Side-chain swaps in a minibinder against response regulator Rcp1

The target was response regulator Rcp1, from bacteria.

Target sequence: MQRDRTVGRPMEILLVEDSLTAARLTMATLRGGHLQHRITWVPNGEEAIEFVFQRGKFSRAPRPDLILLDLGLPKRDGREVLQEIKADPDLLQIPIVVLTASTSEEDRIVSERLKVESYLTKPIDMNRFLEVIKELSRFWRADMILPGPAASSQQSG

Starting binder sequence: SEEESEEEIFNLLDEAVELAYEYLENADDEETSKEIKEKILEILRELMELVDNDVYTDLTFYYYAIKETDDPEERKELIKELIEYLKELLEEL

No binding was measured, and every structure and outcome described here is a prediction.

The first variant changed binder Arg45 to Asp and Glu49 to Gln. Arg45 had sat near the like charge of target Lys57, and the Glu49 backbone had hydrogen-bonded to target Arg60. The pair was computed to be favorable, and the variant became the parent sequence. Asp45 rested against Lys57, while Gln49 kept the Arg60 bond and added one to the Lys57 backbone. Relief of repulsion, the extra bond or both may have helped.

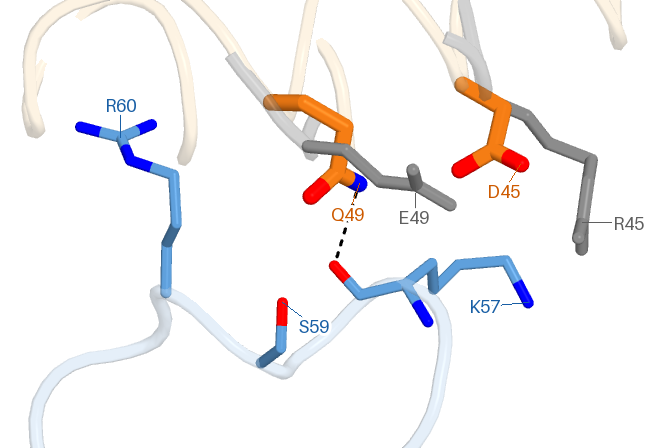
Binder Arg45 to Asp and Glu49 to Gln beside target Lys57, Ser59 and Arg60, with old side chains gray, new ones orange and target residues blue. Each close-up shows one of several predicted models, with close polar atoms joined by dashes; the text counts only contacts that most of the models share.

Next, binder Asp45 went to Leu, Asn53 to Pro and Glu68 to Asn. The old residues had touched target Lys57, Arg38 and Pro43, respectively. This variant ranked better, and all three swaps were carried forward. Leu45 and Pro53 kept the same partners, Asn68 only grazed Pro43, and binder Tyr56 gained contact with target Arg60. Proline may suit the start of the third helix, although no swap was isolated.

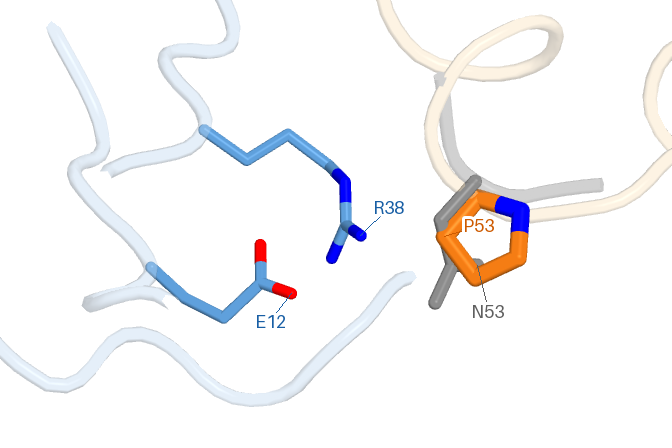
Binder Asn53 to Pro, with target Glu12 and Arg38.

Binder Phe61 to Asn, Tyr64 to Trp and Leu78 to Arg came together. Phe61 had nestled among target Leu20, Arg24, Met27 and Trp41, Tyr64 had covered a patch including target Trp41, Pro43 and Glu47, and Leu78 had brushed Leu20 and Arg24. Predicted affinity decreased sharply. Asn61 traded its packing for hydrogen bonds to the target backbone, Trp64 lost a hydrogen bond to Glu47, and Arg78 brought positive charge close to Arg24. Any of these could have contributed.

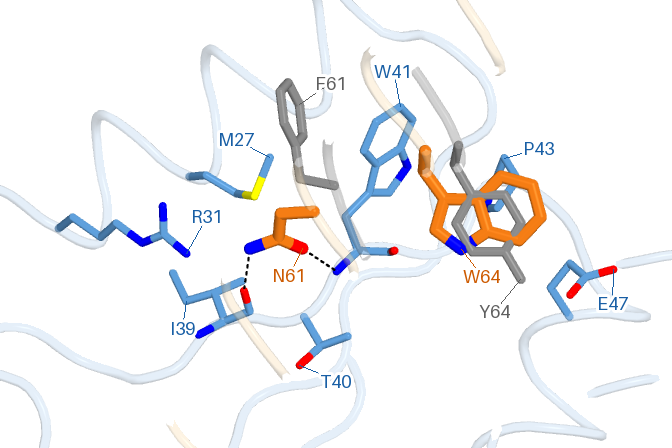
Binder Phe61 to Asn and Tyr64 to Trp near target Met27, Ile39, Trp41, Pro43 and Glu47.

Another variant combined binder Tyr56 to Trp, Ala65 to Val and Glu74 to Phe. Tyr56 had lain against target Arg60, Ala61 and Pro62, while Ala65 and, faintly, Glu74 had touched target Leu20. It came out far behind in the prediction. The binder could not be placed reliably, so crowding by the larger side chains remained only a guess.

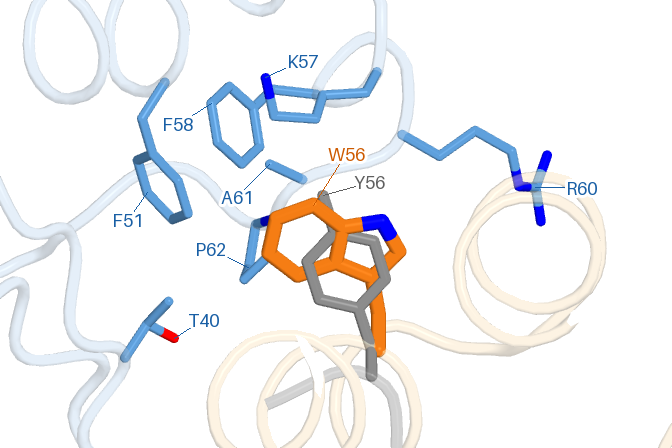
Binder Tyr56 to Trp amid target Phe51, Phe58, Arg60, Ala61 and Pro62.

Binder Pro53 to Ala was paired with Glu81 to Phe. Pro53 had leaned on target Arg38, and Glu81, in the fourth helix, had formed a salt bridge with target Arg24. The combination was predicted to be strongly deleterious. Ala53 still met Arg38, whereas Phe81 hardly reached Arg24. The salt bridge was gone, but the contacts did not establish the cause of so large a drop.

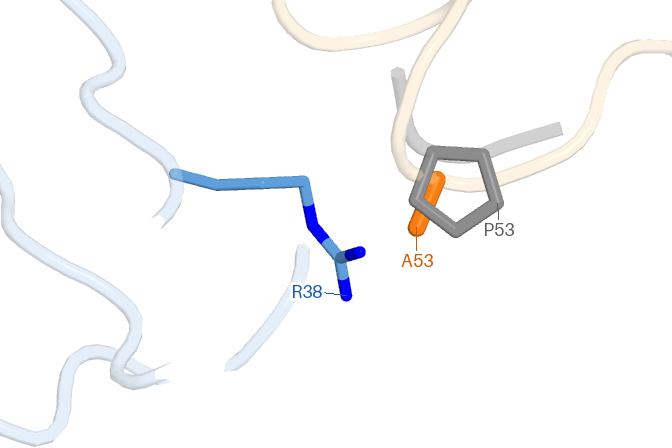
Binder Pro53 to Ala beside target Arg38.

The following swaps were binder Val51 to Trp, Tyr56 to Asp and Glu74 to Phe. Val51, in a loop, had skimmed target Arg60, Tyr56 had covered target Arg60 through Pro62, and Glu74 had grazed target Leu20. The variant ranked far worse. The binder shifted, with Trp51 occupying the surface vacated by Tyr56, Asp56 finding no stable partner and Phe74 meeting Leu20. Binder Gln49 lost its hydrogen bonds to the target. The new hydrophobic contacts apparently could not compensate for the disrupted arrangement.

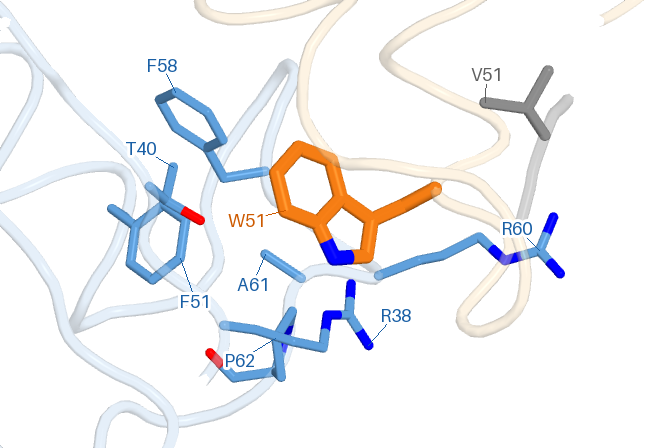
Binder Val51 to Trp near target Phe51, Phe58, Arg60 and Pro62, with the old binder overlaid on the new pose.

Binder Phe61 to Asn was then combined with Ala65 to Gly. Both old residues had touched target Leu20, with Phe61 also reaching target Arg24, Met27 and Trp41. The change was computed to be unfavorable. Asn61 hydrogen-bonded to the backbone of target Ile39 and Trp41, Gly65 made only marginal contact, and binder Thr57 lost its bond to target Thr40. Despite some contacts gained elsewhere, uncovering the largely hydrophobic patch probably carried a cost, and glycine may have loosened the helix.

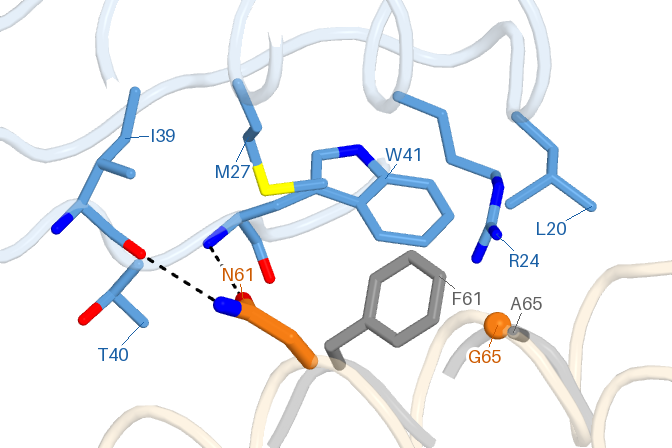
Binder Phe61 to Asn and Ala65 to Gly, with target Leu20, Arg24, Met27, Ile39 and Trp41.

Binder Pro53 to Val and Glu81 to Ile replaced the residues that had engaged target Arg38 and Arg24, respectively. The pair was predicted to be neutral, and the parent sequence was kept. Val53 touched target Pro62 as well as Arg38, Ile81 gave up the salt bridge, and binder Thr57 lost contact with target Ile39. These changes either mattered little or offset one another.

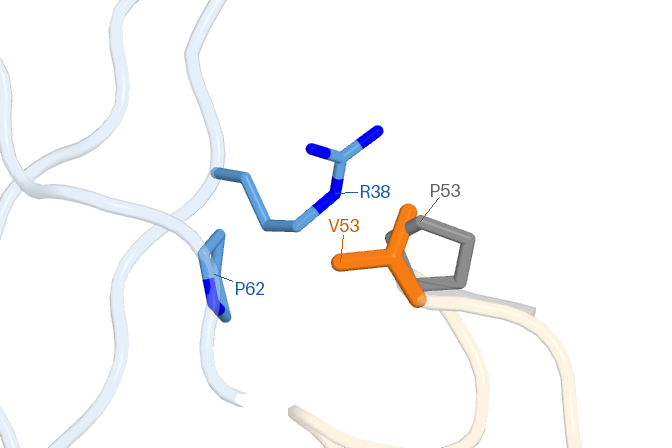
Binder Pro53 to Val near target Arg38 and Pro62.

A further variant carried binder Gln49 to Ser, Asp54 to Glu and Phe61 to Trp. Gln49 had hydrogen-bonded to target Lys57, Ser59 and Arg60, Asp54 had formed a salt bridge with target Arg38, and Phe61 had occupied the patch around target Met27. Predicted affinity decreased greatly. Ser49 retained only the backbone bond to Arg60, and Glu54 touched Arg38 without the salt bridge. Trp61 kept the same neighbors, but its bulk may explain why binder Ala65 parted from target Leu20. The penalty could not be assigned to one swap.

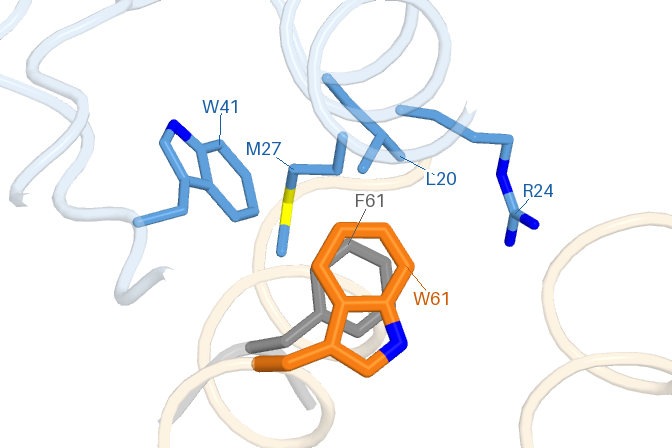
Binder Phe61 to Trp among target Leu20, Arg24, Met27 and Trp41.

Binder Glu81 to Ile was also made alone, replacing the salt-bridge partner of target Arg24. It ranked level with the parent sequence and was not adopted. Ile81 scarcely contacted Arg24, suggesting that the bridge was dispensable, as surface ion pairs often are. Its loss alone was therefore unlikely to explain the earlier result with binder Ala53 and Phe81.

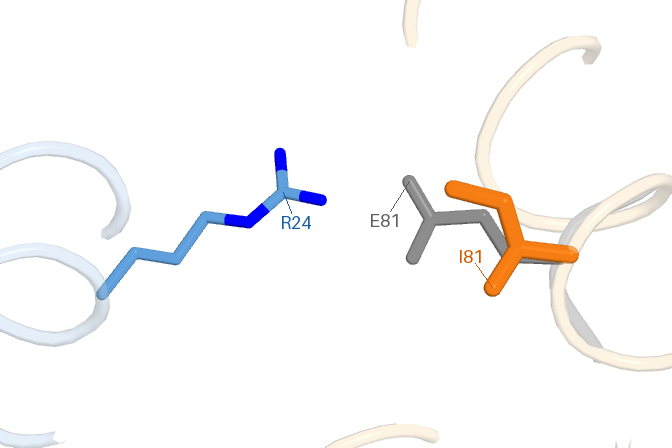
Binder Glu81 to Ile beside target Arg24.

Binder Ile43 to Val accompanied Tyr63 to Arg. Ile43, in the second helix, had made no persistent target contact, while Tyr63 had rested on target Lys57. These swaps were computed to be highly unfavorable. No dependable model of the complex emerged, leaving the cause uncertain. Arginine might have been repelled by Lys57, or the smaller valine might have weakened the binder's own packing.

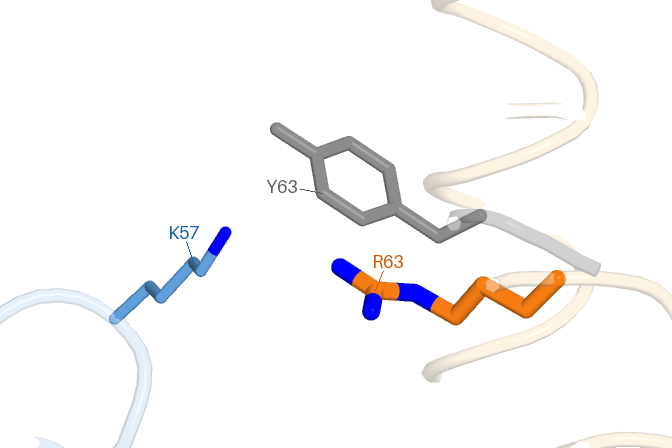
Binder Tyr63 to Arg next to target Lys57.

Binder Tyr64 to Ser was a single swap in the third helix. The tyrosine had touched target Trp41, Val42, Pro43, Glu47, Lys57 and Phe58, with a hydrogen bond to Glu47. The variant came out ahead in the prediction and became the parent sequence. Ser64 preserved the Glu47 bond and the contacts with Trp41 and Pro43. Binder Thr60 now reached Phe58 and binder Tyr56 bonded to the backbone of target Ala61, although binder Gln49 and Thr57 lost some interactions. The small side chain may have let the helix settle more comfortably while still supplying a hydroxyl.

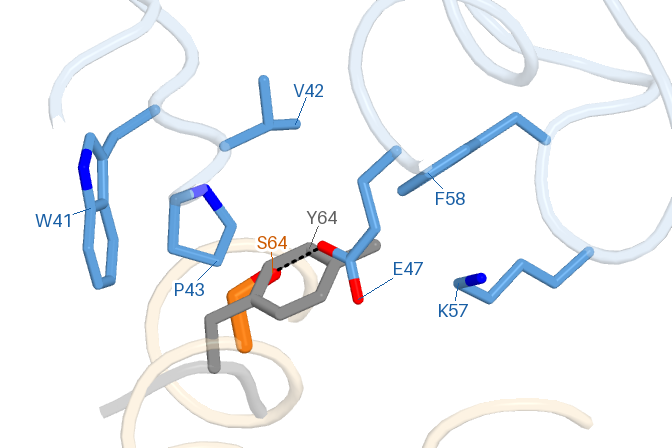
Binder Tyr64 to Ser, with target Trp41, Val42, Pro43, Glu47, Lys57 and Phe58.

On that background, binder Leu45 went to Gln, Val51 to Ala and Pro53 to Lys. Leu45 had touched target Lys57, the Val51 backbone had bonded to target Arg60, and Pro53 had met target Arg38. Predicted affinity was essentially unchanged, and the swaps were dropped. Those contacts all persisted, suggesting that they depended little on these particular side chains. Extra hydrogen bonds from binder Gln49 and Tyr56 brought no evident net gain.

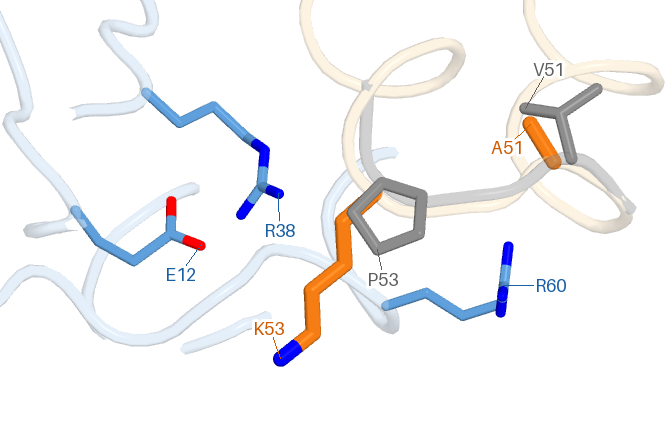
Binder Pro53 to Lys and Val51 to Ala near target Glu12, Arg38 and Arg60.

Binder Leu45 to Phe, Pro53 to Phe and Phe61 to Leu altered the residues lying against target Lys57, Arg38 and the Met27 patch, respectively. The result ranked much worse. Both new phenylalanines maintained the existing contacts, but Leu61 reached only target Met27 and Trp41, and binder Ala65 lost target Leu20. Incomplete coverage of the patch was a plausible cause, though the accompanying swaps could not be excluded.

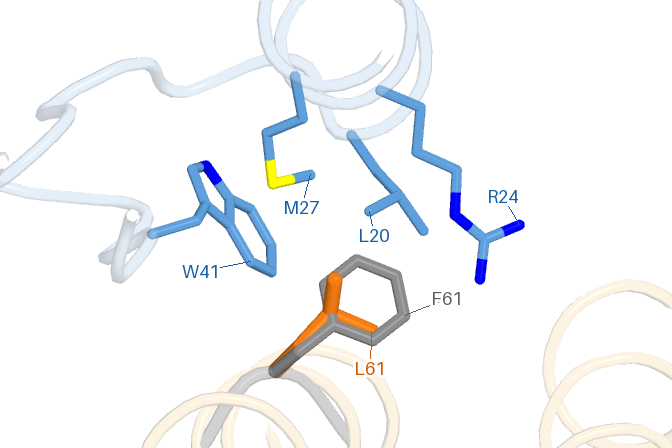
Binder Phe61 to Leu among target Leu20, Arg24, Met27 and Trp41.

Binder Pro53 to Met, by itself, changed a residue that had rested on target Arg38. It was predicted to be neutral and was not retained. Methionine extended to target Arg60 and Pro62 as well, while binder Gln49 and Thr57 lost their hydrogen bonds to target Arg60 and Thr40. The added packing may have balanced those losses.

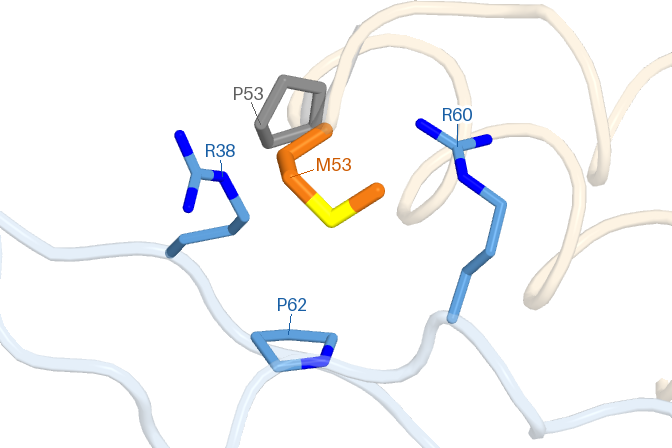
Binder Pro53 to Met, with target Arg38, Arg60 and Pro62.

Binder Leu50 to Ile was joined by Asp70 to Glu. Leu50 had lightly touched target Arg60, and Asp70, in a loop, had no regular target partner. The variant came out about even in the prediction, leaving the parent sequence in place. Neither new residue engaged the target consistently, which probably explained the small effect of these conservative swaps.

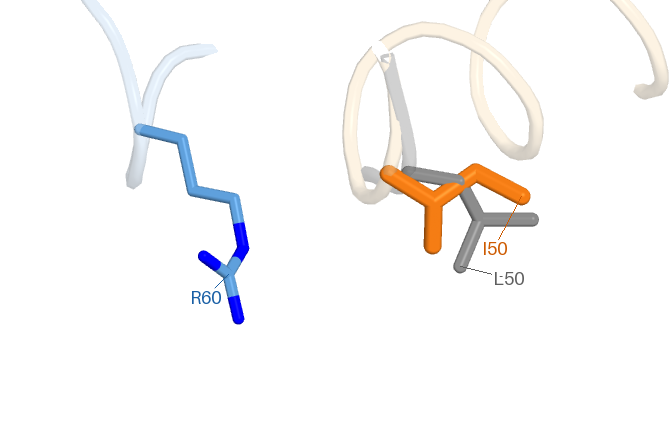
Binder Leu50 to Ile near target Arg60.

Binder Thr57 to Ile replaced a third-helix residue that had contacted target Arg38 and Thr40 and hydrogen-bonded to the latter. The swap was predicted to be deleterious. Ile57 kept both neighbors but lacked the hydroxyl for that bond. This polar spot probably suited threonine better than a larger, wholly nonpolar side chain.

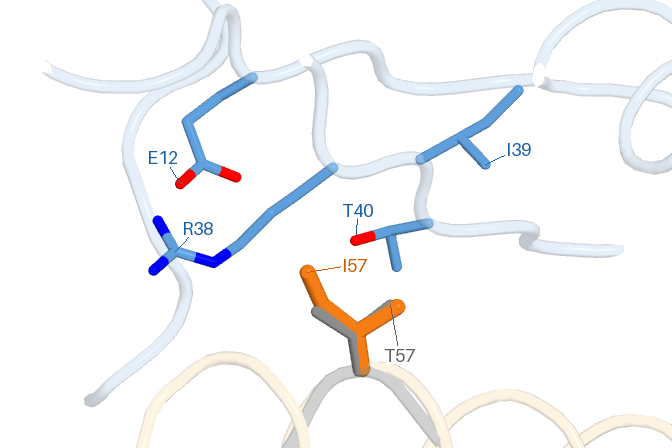
Binder Thr57 to Ile beside target Glu12, Arg38, Ile39 and Thr40.

The best design overall carried binder Arg45 to Leu, Glu49 to Gln, Asn53 to Pro, Tyr64 to Ser and Glu68 to Asn. It ranked far better than the starting design, and its interface was modelled with confidence.

Final binder sequence: SEEESEEEIFNLLDEAVELAYEYLENADDEETSKEIKEKILEILLELMQLVDPDVYTDLTFYYSAIKNTDDPEERKELIKELIEYLKELLEEL

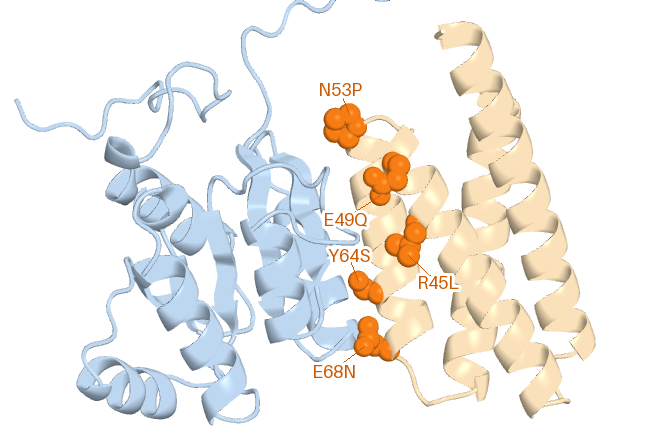
The whole final complex, with the target pale blue, the binder pale orange and side chains that differ from the start as orange spheres.

Taken together, the predictions favored an interface carried mainly by the binder's third helix. They favored phenylalanine at binder position 61, spanning target Leu20, Arg24, Met27 and Trp41, with a small alanine alongside at binder position 65. Single swaps gave the clearest evidence, supporting small hydroxyl-bearing side chains at two sites: binder Thr57 facing target Thr40, and binder Ser64 facing target Glu47. The best design also retained binder Tyr56 against the target loop from Arg60 to Pro62, binder Asp54 paired with target Arg38, and backbone hydrogen bonds from binder Met48, Gln49 and Val51 to target Arg60. An uncharged residue at binder position 45 suited the vicinity of target Lys57. Binder position 53 accepted proline, valine, lysine or methionine, and the salt bridge from binder Glu81 appeared optional.

The predictions disfavored isoleucine at binder position 57, and every variant that replaced binder Phe61, Tyr56 or Ala65 or introduced arginine near target Lys57 or Arg24. Except at position 57, those cautions rested on combined swaps and were less certain. Extra bulk or additional contacts did not in themselves raise predicted affinity.